# Reshaping a minibinder against a Thermoprotei ACT domain-containing protein

Target sequence, possibly one domain of the protein: MGRDLRGGVKPIETFRIDRSPELEAKNIARELCSKKMVSLLIKVSDQSVLDRVIKALIREGVSIFAADNKEDIVILYLTRRDKKGCSELVSSL

Starting 80-residue minibinder: NDLAFSSMIIQFLKLANEYYKMKDKKEKKILFKEIIKEYKRIMKKASGDHKEIIKRLWLDFIENEGDGLEPFEFIEYKKQ

Backbone model:
């Protein structure tokens, strides 16, 4: 039993906000060029941060299709429907 | 205000999450109707650019499901 290529369901990559919601939203939009879905985990100590995150994601063309929460943690499930900017990103690499 | 807006958005998205997880077609249709009610409730309470954001979330939800109301795992697949 040495093979682990049968890992099954691929886990959804989870991101966190390290710097700013606006920068993270741009990073997530880029990640969604090659990934079907990601999640974003937000520790909500200030409700204005959540509003700011939602607006930033929408501005970058990221689709927020589902969420869950527990205590002060919110998780957003994110996809990208419009991939027009993805060709530019690939070209500049 | 921002607190009320964020709470309304999360509540809507939690219903969407339950809808996507629901396997029973009959229960799934019931959840869809609850999501419509929640959208209408939120639109009545929202103001300014918050209405625009909620409309965007609703349109995204509708385009993903269309009139088919099929169980979807579009997040796991290429299809949107």
């Amino acid at each position: 039993m040495g093979r682990d290529l049968r890992g099954g369901v691929k886990p959804i990559e989870t991101f966190r906000i390290d710097r700013s919601p606006e920068l993270e939203a741009k990073n997530i939009a880029r990640e969604l060029c090659s990934k079907k879905m990601v999640s974003l985990l937000i520790k909500v100590s200030d409700q204005s941060v959540l509003d700011r995150v939602i607006k930033a994601l929408i501005r970058e063309g990221v689709s927020i299709f589902a969420a869950d929460n527990k205590e002060d943690i919110v998780i957003l499930y994110l996809t990208r429907r419009d991939k027009k900017g993805c060709s530019e990103l690939v070209s500049s690499l | 205000n921002d607190l009320a807006f964020s709470s309304m958005i999360i509540q809507f998205l939690k219903l969407a999450n339950e809808y996507y997880k629901m396997k029973d077609k009959k229960e799934k249709k019931i959840l869809f109707k609850e999501i419509i009610k929640e959208y209408k409730r939120i639109m009545k309470k929202a103001s300014g650019d918050h209405k625009e954001i909620i409309k965007r979330l609703w349109l995204d939800f509708i385009e993903n499901e269309g009139d088919g109301l099929e169980p979807f795992e579009f997040i796991e697949y290429k299809k949107q």

The site spans a target helix bearing Leu50, Asp51 and Ile58, a strand running from Ser63 to Asn69, and the loop residue Arg81. The binder meets it with helices 1 and 3 and a loop near its C-terminus. All structures and binding effects here are model predictions, and experiments might show otherwise.

Each step is compared with the parent sequence, the best design so far, and its replacements carry forward only if they improve on it. Residues are the binder's unless marked as the target's.

## Step 1: Asn16 and Val53

Asparagine in place of Ala16, with valine in place of Ile53, is predicted to be harmless. Asn16 adds a hydrogen bond from helix 1 to the backbone of target Phe65. In helix 3, the smaller Val53 keeps target Ile58 but loses target Lys55, so gains and losses may cancel.

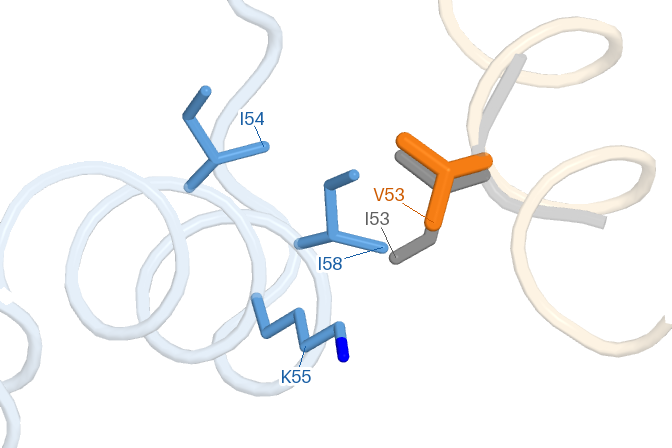
Valine in place of Ile53 near target Ile54, Lys55 and Ile58, with the old side chain gray, the new one orange and target residues blue. These views use one predicted model apiece and draw its polar contacts as dashes; the text follows the consensus of the predictions, so the two can differ.

## Step 2: Leu2, Asn16 and Glu49

Leucine in place of Asp2, asparagine in place of Ala16 and glutamate in place of Asp49 leave expected affinity about unchanged. Leu2 removes a like-charge pairing with target Asp51 but finds no lasting contact. Asn16 repeats its hydrogen bond, and Glu49 preserves the salt bridge to target Lys55.

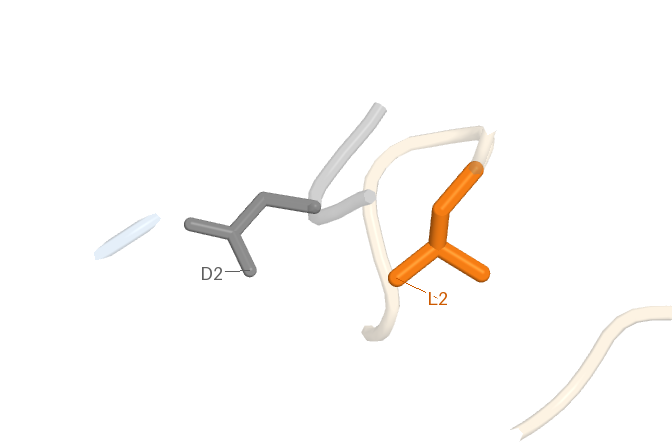
Leucine in place of Asp2, with the old binder overlaid on the new pose and no target residue close enough to draw.

## Step 3: Leu2 and Leu6

Leucine in place of both Asp2 and Ser6 is predicted to destabilize the complex greatly. The binder shifts, leaving these helix 1 leucines only grazing target Asp51 and Leu50, respectively, and Asn64 loses its hydrogen bond to target Arg81. The added hydrophobic surface apparently finds little to cover.

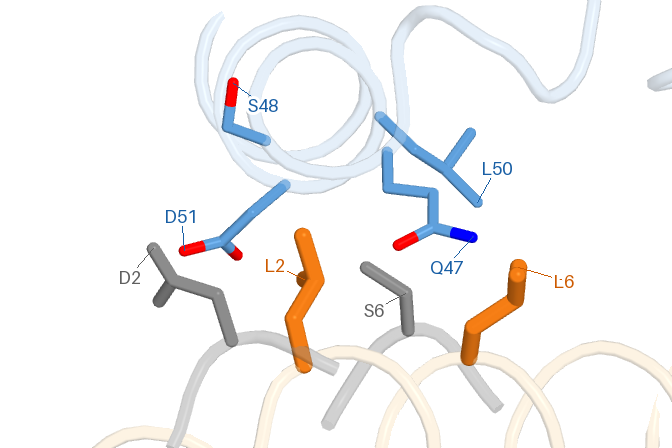
Leucine in place of Ser6 and Asp2, beside target Gln47, Leu50 and Asp51.

## Step 4: Ala10 and Phe20

With alanine in place of Ile10 and phenylalanine in place of Tyr20, expected affinity falls sharply, and no reliable binding pose emerges. Ile10 rests on target Leu50, and Tyr20 on target Phe65 and Ala66. Either the lost hydrophobic bulk or the missing hydroxyl could be responsible.

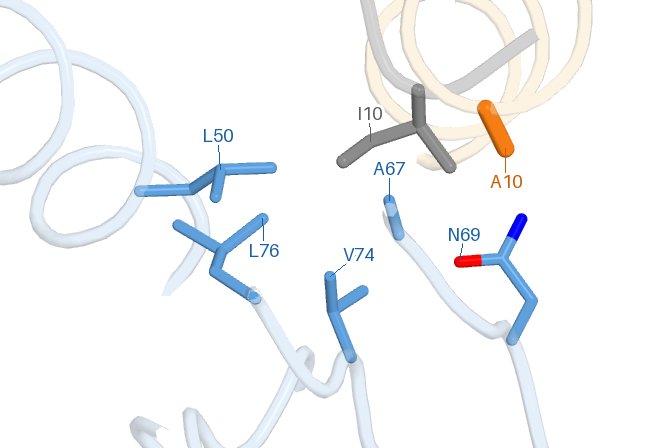
Alanine in place of Ile10, near target Leu50, Ala67 and Asn69.

## Step 5: Ala5 and Glu14

Alanine in place of Phe5 and glutamate in place of Lys14 are predicted to be harmless. Ala5 gives up packing against target Asp51, while Glu14 still hydrogen-bonds to target Asn69, through its backbone. New hydrogen bonds from Asn17 and His50 may compensate.

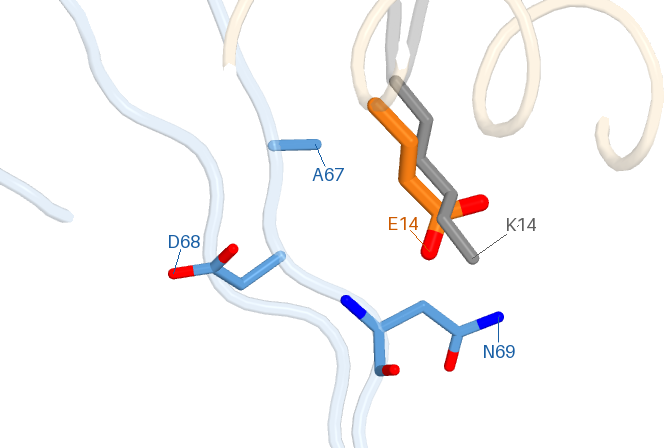
Glutamate in place of Lys14, beside target Ala67, Asp68 and Asn69.

## Step 6: Arg14, Arg16 and Met56

Arginine in place of both Lys14 and Ala16, plus methionine in place of Arg56, is predicted to be very harmful. Yet Arg14 adds a salt bridge to target Asp68, Arg16 bonds to the backbone of target Ile64 and Phe65, and Met56 settles against target Ile58. These contacts do not explain the loss.

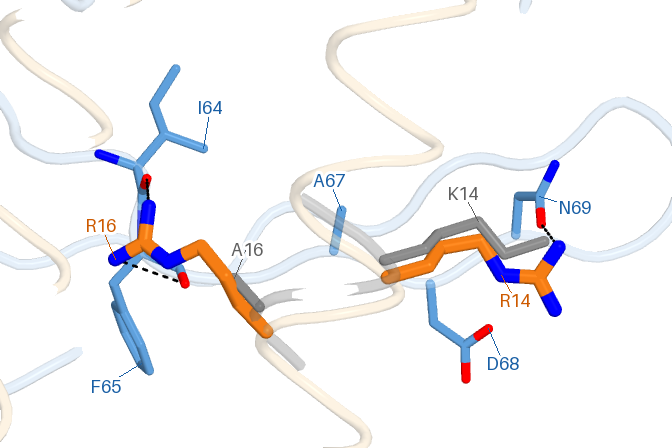
Arginine in place of Lys14 and Ala16, along target Ile64, Phe65, Asp68 and Asn69.

## Step 7: Leu4, Ala74 and Phe77

Predicted stability barely moves with leucine in place of Ala4, alanine in place of Phe74 and phenylalanine in place of Tyr77. Position 4 stays off the interface. The loop appears to trade one aromatic contact for another: Ala74 leaves target Phe65, while Phe77 reaches target Asp68, Asn69, Lys70 and Ile75.

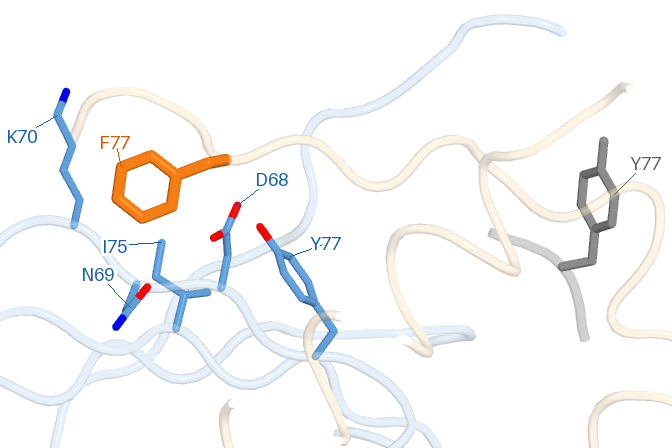
Phenylalanine in place of Tyr77 near target Asp68, Asn69 and Lys70, with the old binder overlaid on the new pose.

## Step 8: Tyr5, Leu6 and Lys17

Tyrosine in place of Phe5, leucine in place of Ser6 and lysine in place of Asn17 are expected to enhance affinity, and this becomes the parent sequence. Tyr5 only brushes target Asp51, but in the shifted pose Leu6 lies against target Gln47, Leu50 and Asp51. Lys17 extends from target Ala66 to target Tyr77 and pairs its positive charge with target Asp68. Credit cannot be divided, and the contrast with step 3 suggests that Leu6 depends on its context.

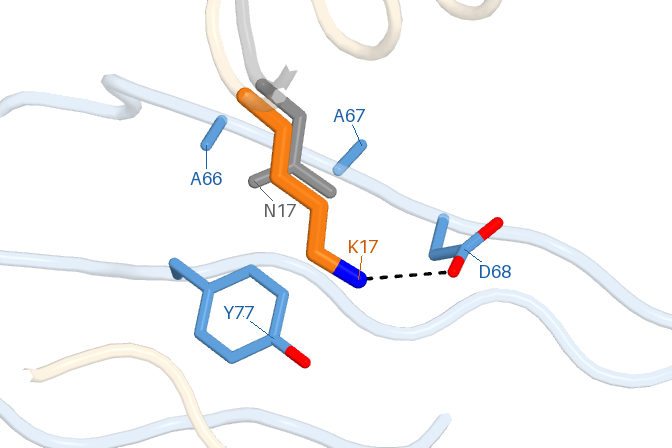
Lysine in place of Asn17, beside target Ala66, Asp68 and Tyr77.

## Step 9: Glu20, Thr64 and Val75

Glutamate in place of Tyr20, threonine in place of Asn64 and valine in place of Ile75 are predicted to destabilize the complex severely, leaving its pose uncertain. Glutamate puts a charge where a ring meets target Phe65. Threonine may also miss the hydrogen bonds Asn64 makes to target Ser63 and Arg81.

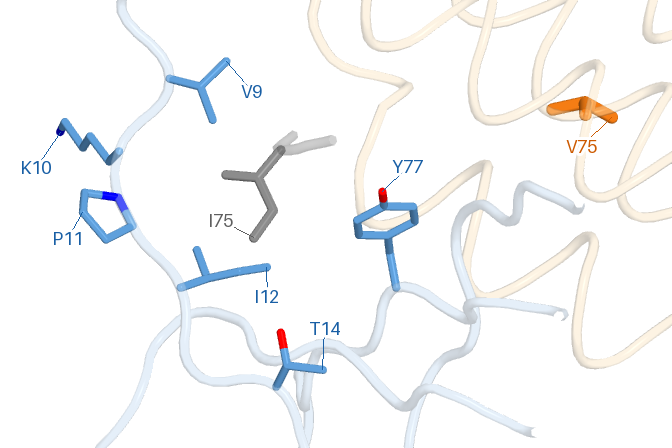
Valine in place of Ile75 near target Lys10, Ile12 and Tyr77, with the variant overlaid on the parent's pose.

## Step 10: Asp69 and Tyr74

Aspartate in place of Leu69 and tyrosine in place of Phe74 are predicted to be harmless. Both loop positions let go of target Phe65, and Tyr74 moves to target Val9 and Lys10. The loop seems able to settle in several ways.

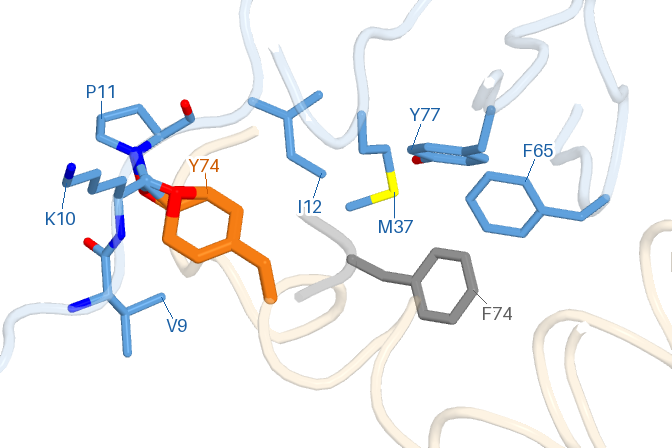
Tyrosine in place of Phe74, among target Val9, Lys10 and Phe65.

## Step 11: Tyr14, Val17 and Gln53

Tyrosine in place of Lys14, valine in place of Lys17 and glutamine in place of Ile53 are expected to reduce affinity steeply. No dependable pose remains. Together they disturb a hydrogen bond to target Asn69, the salt bridge to target Asp68 and hydrophobic packing on target Ile58, so the cause cannot be singled out.

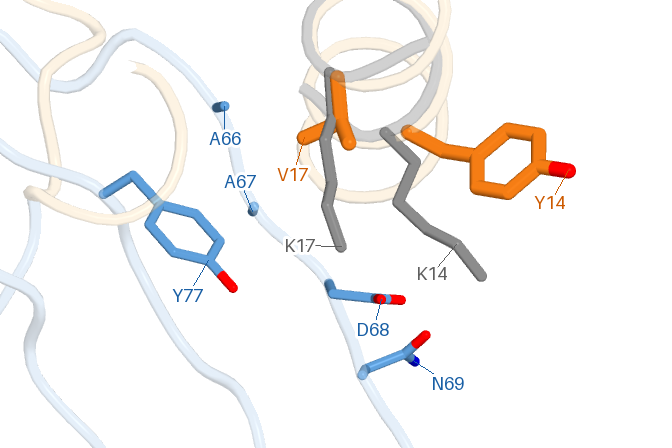
Valine in place of Lys17 and tyrosine in place of Lys14 near target Asp68 and Asn69, overlaid on the parent's pose.

## Step 12: Ala75 and Phe77

Alanine in place of Ile75, with phenylalanine in place of Tyr77, is predicted to stabilize the complex, giving a new parent sequence. Ala75 trades a hydrogen bond with target Tyr77 for a backbone pairing with target Lys10. Position 77 moves from target Leu41, Ile73 and Ile75 to target Ile12, Phe65, Ala66 and Tyr77, a hydrophobic patch suited to a plain aromatic ring. Since Phe77 brings no net gain in step 7, the smaller Ala75 or the changed parent may help it fit.

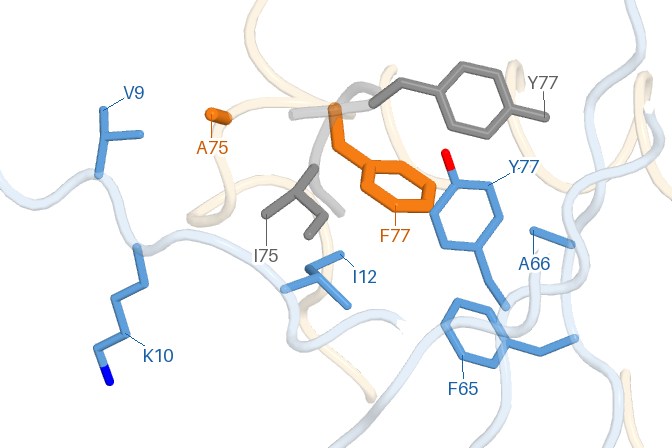
Phenylalanine in place of Tyr77 and alanine in place of Ile75 near target Lys10, Ile12 and Phe65, with the old binder overlaid on the new pose.

## Step 13: Leu17 and Met73

Expected affinity holds steady with leucine in place of Lys17 and methionine in place of Glu73. Salt bridges to target Asp68 and Lys10 both disappear, but Leu17 still covers target Ala66 and Tyr77. Packing may matter more than charge at position 17.

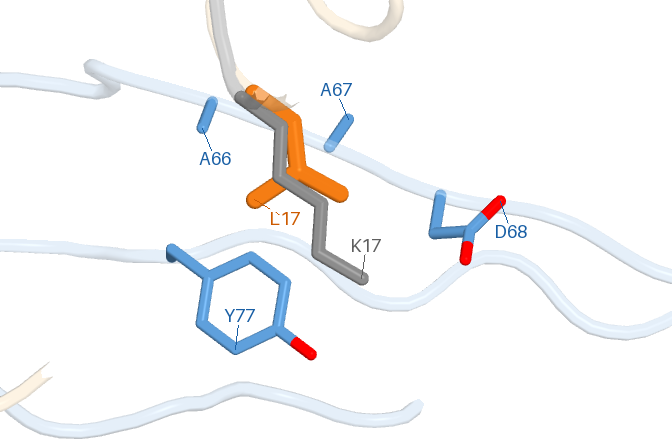
Leucine in place of Lys17, beside target Ala66, Asp68 and Tyr77.

## Step 14: Asp20 and Phe63

Aspartate in place of Tyr20 and phenylalanine in place of Glu63 are predicted to be very harmful, and the binder cannot be placed reliably. The pair removes both a ring from target Phe65 and the charge with which Glu63, in helix 3, engages target Arg81. Either loss could matter.

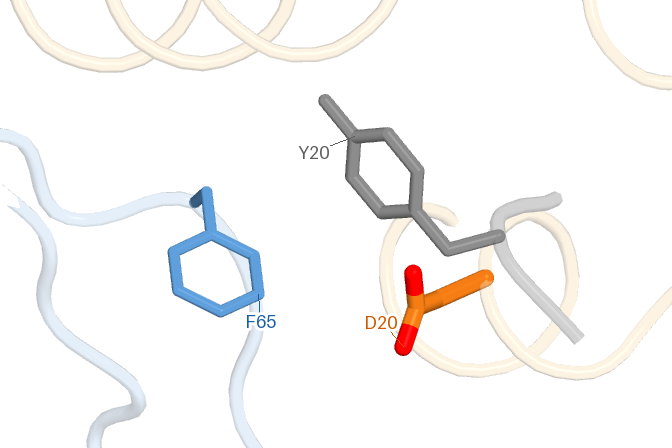
Aspartate in place of Tyr20 near target Phe65, overlaid on the parent's pose.

## Step 15: Leu2, Met64 and Leu78

Leucine in place of both Asp2 and Lys78, with methionine in place of Asn64, is predicted to be harmless. Leu2 now reaches target Gln47 and Asp51, and Leu78 moves from target Val9 to target Tyr77. Met64 exchanges a hydrogen bond to target Ser63 for packing on target Phe65 and Thr79. The extra hydrophobic contact brings no evident benefit.

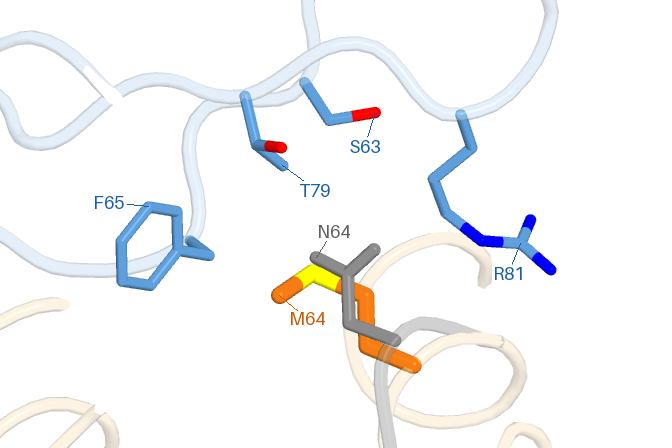
Methionine in place of Asn64, among target Ser63, Phe65, Thr79 and Arg81.

## Step 16: Met13 and Met75

Methionine in place of both Leu13 and Ala75 is expected to reduce affinity greatly, with no trustworthy pose. Leu13 nestles against target Ile64, Ala66 and Ala67 and shares a backbone hydrogen bond with the last. Ala75 also pairs through its backbone, with target Lys10. Longer side chains might disrupt either close approach.

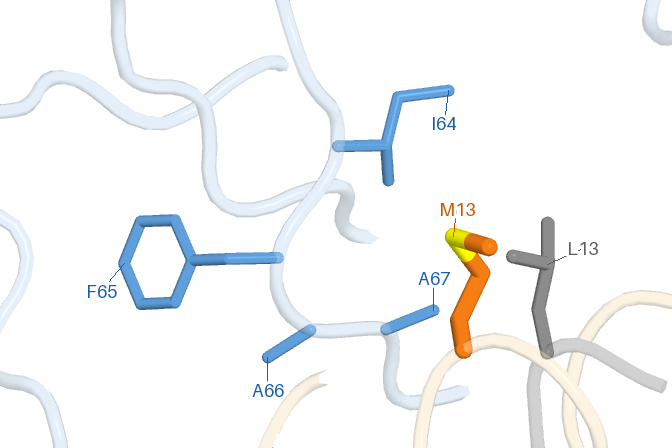
Methionine in place of Leu13, beside target Ile64, Phe65, Ala66 and Ala67.

## Step 17: Lys73 and Tyr74

Lysine in place of Glu73 and tyrosine in place of Phe74 have little effect on predicted stability. The charge reversal ends the pairing with target Lys10, and Tyr74 withdraws from target Lys10, Ile12 and Met37. These loop contacts appear dispensable.

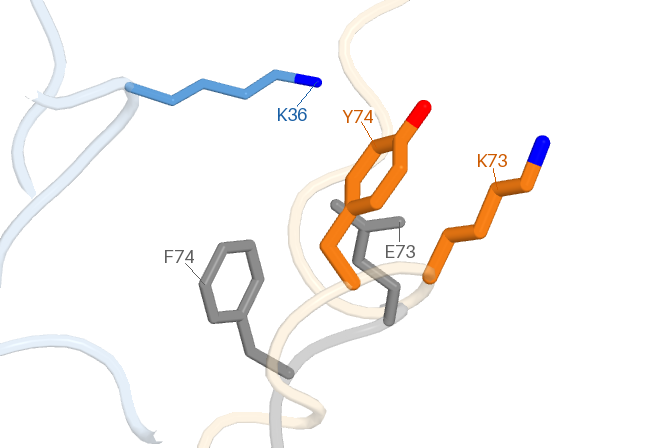
Tyrosine in place of Phe74 and lysine in place of Glu73 near target Lys36, with the old binder overlaid on the new pose.

## Step 18: Ala3, Glu71 and Ala74

Alanine in place of both Leu3 and Phe74, plus glutamate in place of Pro71, is predicted to be harmless. Ala3 loosens its contact with target Gln47, Glu71 moves from target Met37 to target Lys36, and Ala74 touches target Val9. Phe72 now meets target Met37 and Phe65, perhaps standing in for the lost ring.

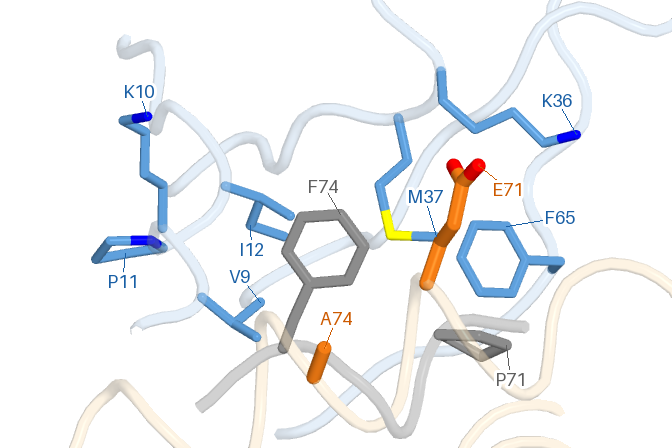
Alanine in place of Phe74 and glutamate in place of Pro71, near target Val9, Lys36 and Met37.

## Step 19: Trp13, Leu17 and His60

Tryptophan in place of Leu13, leucine in place of Lys17 and histidine in place of Asp60 are predicted to destabilize the complex greatly, leaving no clear pose. Leu17 is tolerated in step 13, so suspicion falls on the others. Tryptophan may crowd the target strand around Ala67, or histidine may fit poorly against target Ser63.

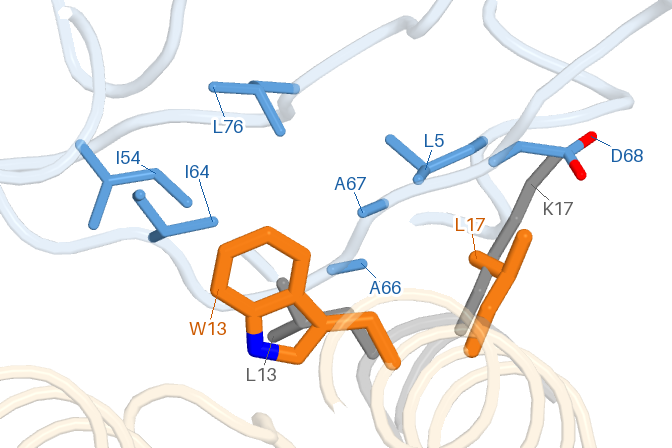
Tryptophan in place of Leu13 and leucine in place of Lys17, near target Ile64, Ala66 and Asp68.

## What this target wants from a binder

The best design comes from step 12 and carries Tyr5, Leu6, Lys17, Ala75 and Phe77. It has a confidently modelled interface and is expected to bind better than the start.

Final sequence: NDLAYLSMIIQFLKLAKEYYKMKDKKEKKILFKEIIKEYKRIMKKASGDHKEIIKRLWLDFIENEGDGLEPFEFAEFKKQ

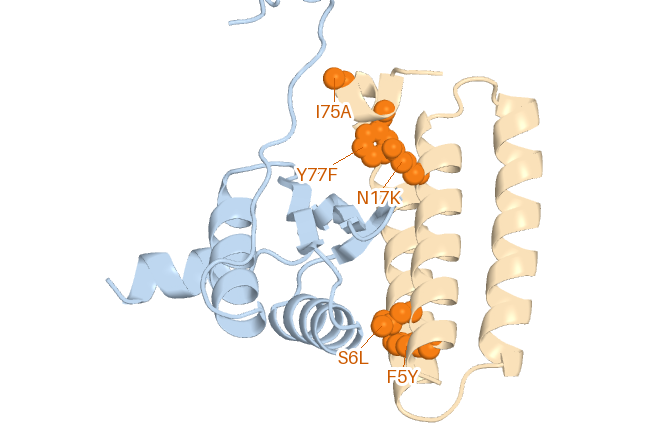
The final complex, with the target pale blue, the binder pale orange and side chains that differ from the start as orange spheres.

The predictions favor a hydrophobic face on helix 1: Leu6 and Ile10 against target Leu50, Leu13 against the target strand, and Tyr20 against target Phe65. Position 17 suits a side chain that reaches target Ala66 and Tyr77, whether lysine or leucine. Helix 3 supplies aliphatic packing on target Ile58 from position 53, and the acidic Glu63 and Asp67 for target Arg81. In the loop, the favored pairing is a small Ala75 beside target Lys10 with an aromatic Phe77 over target Ile12 and Phe65, while positions 73 and 74 tolerate variety.

The predictions argue against replacing Leu13 or Tyr20, or enlarging Ala75, although each such replacement comes alongside others and none is individually shown to be harmful. They also discourage adding contacts for their own sake, since a richer interface can still be predicted to bind less well.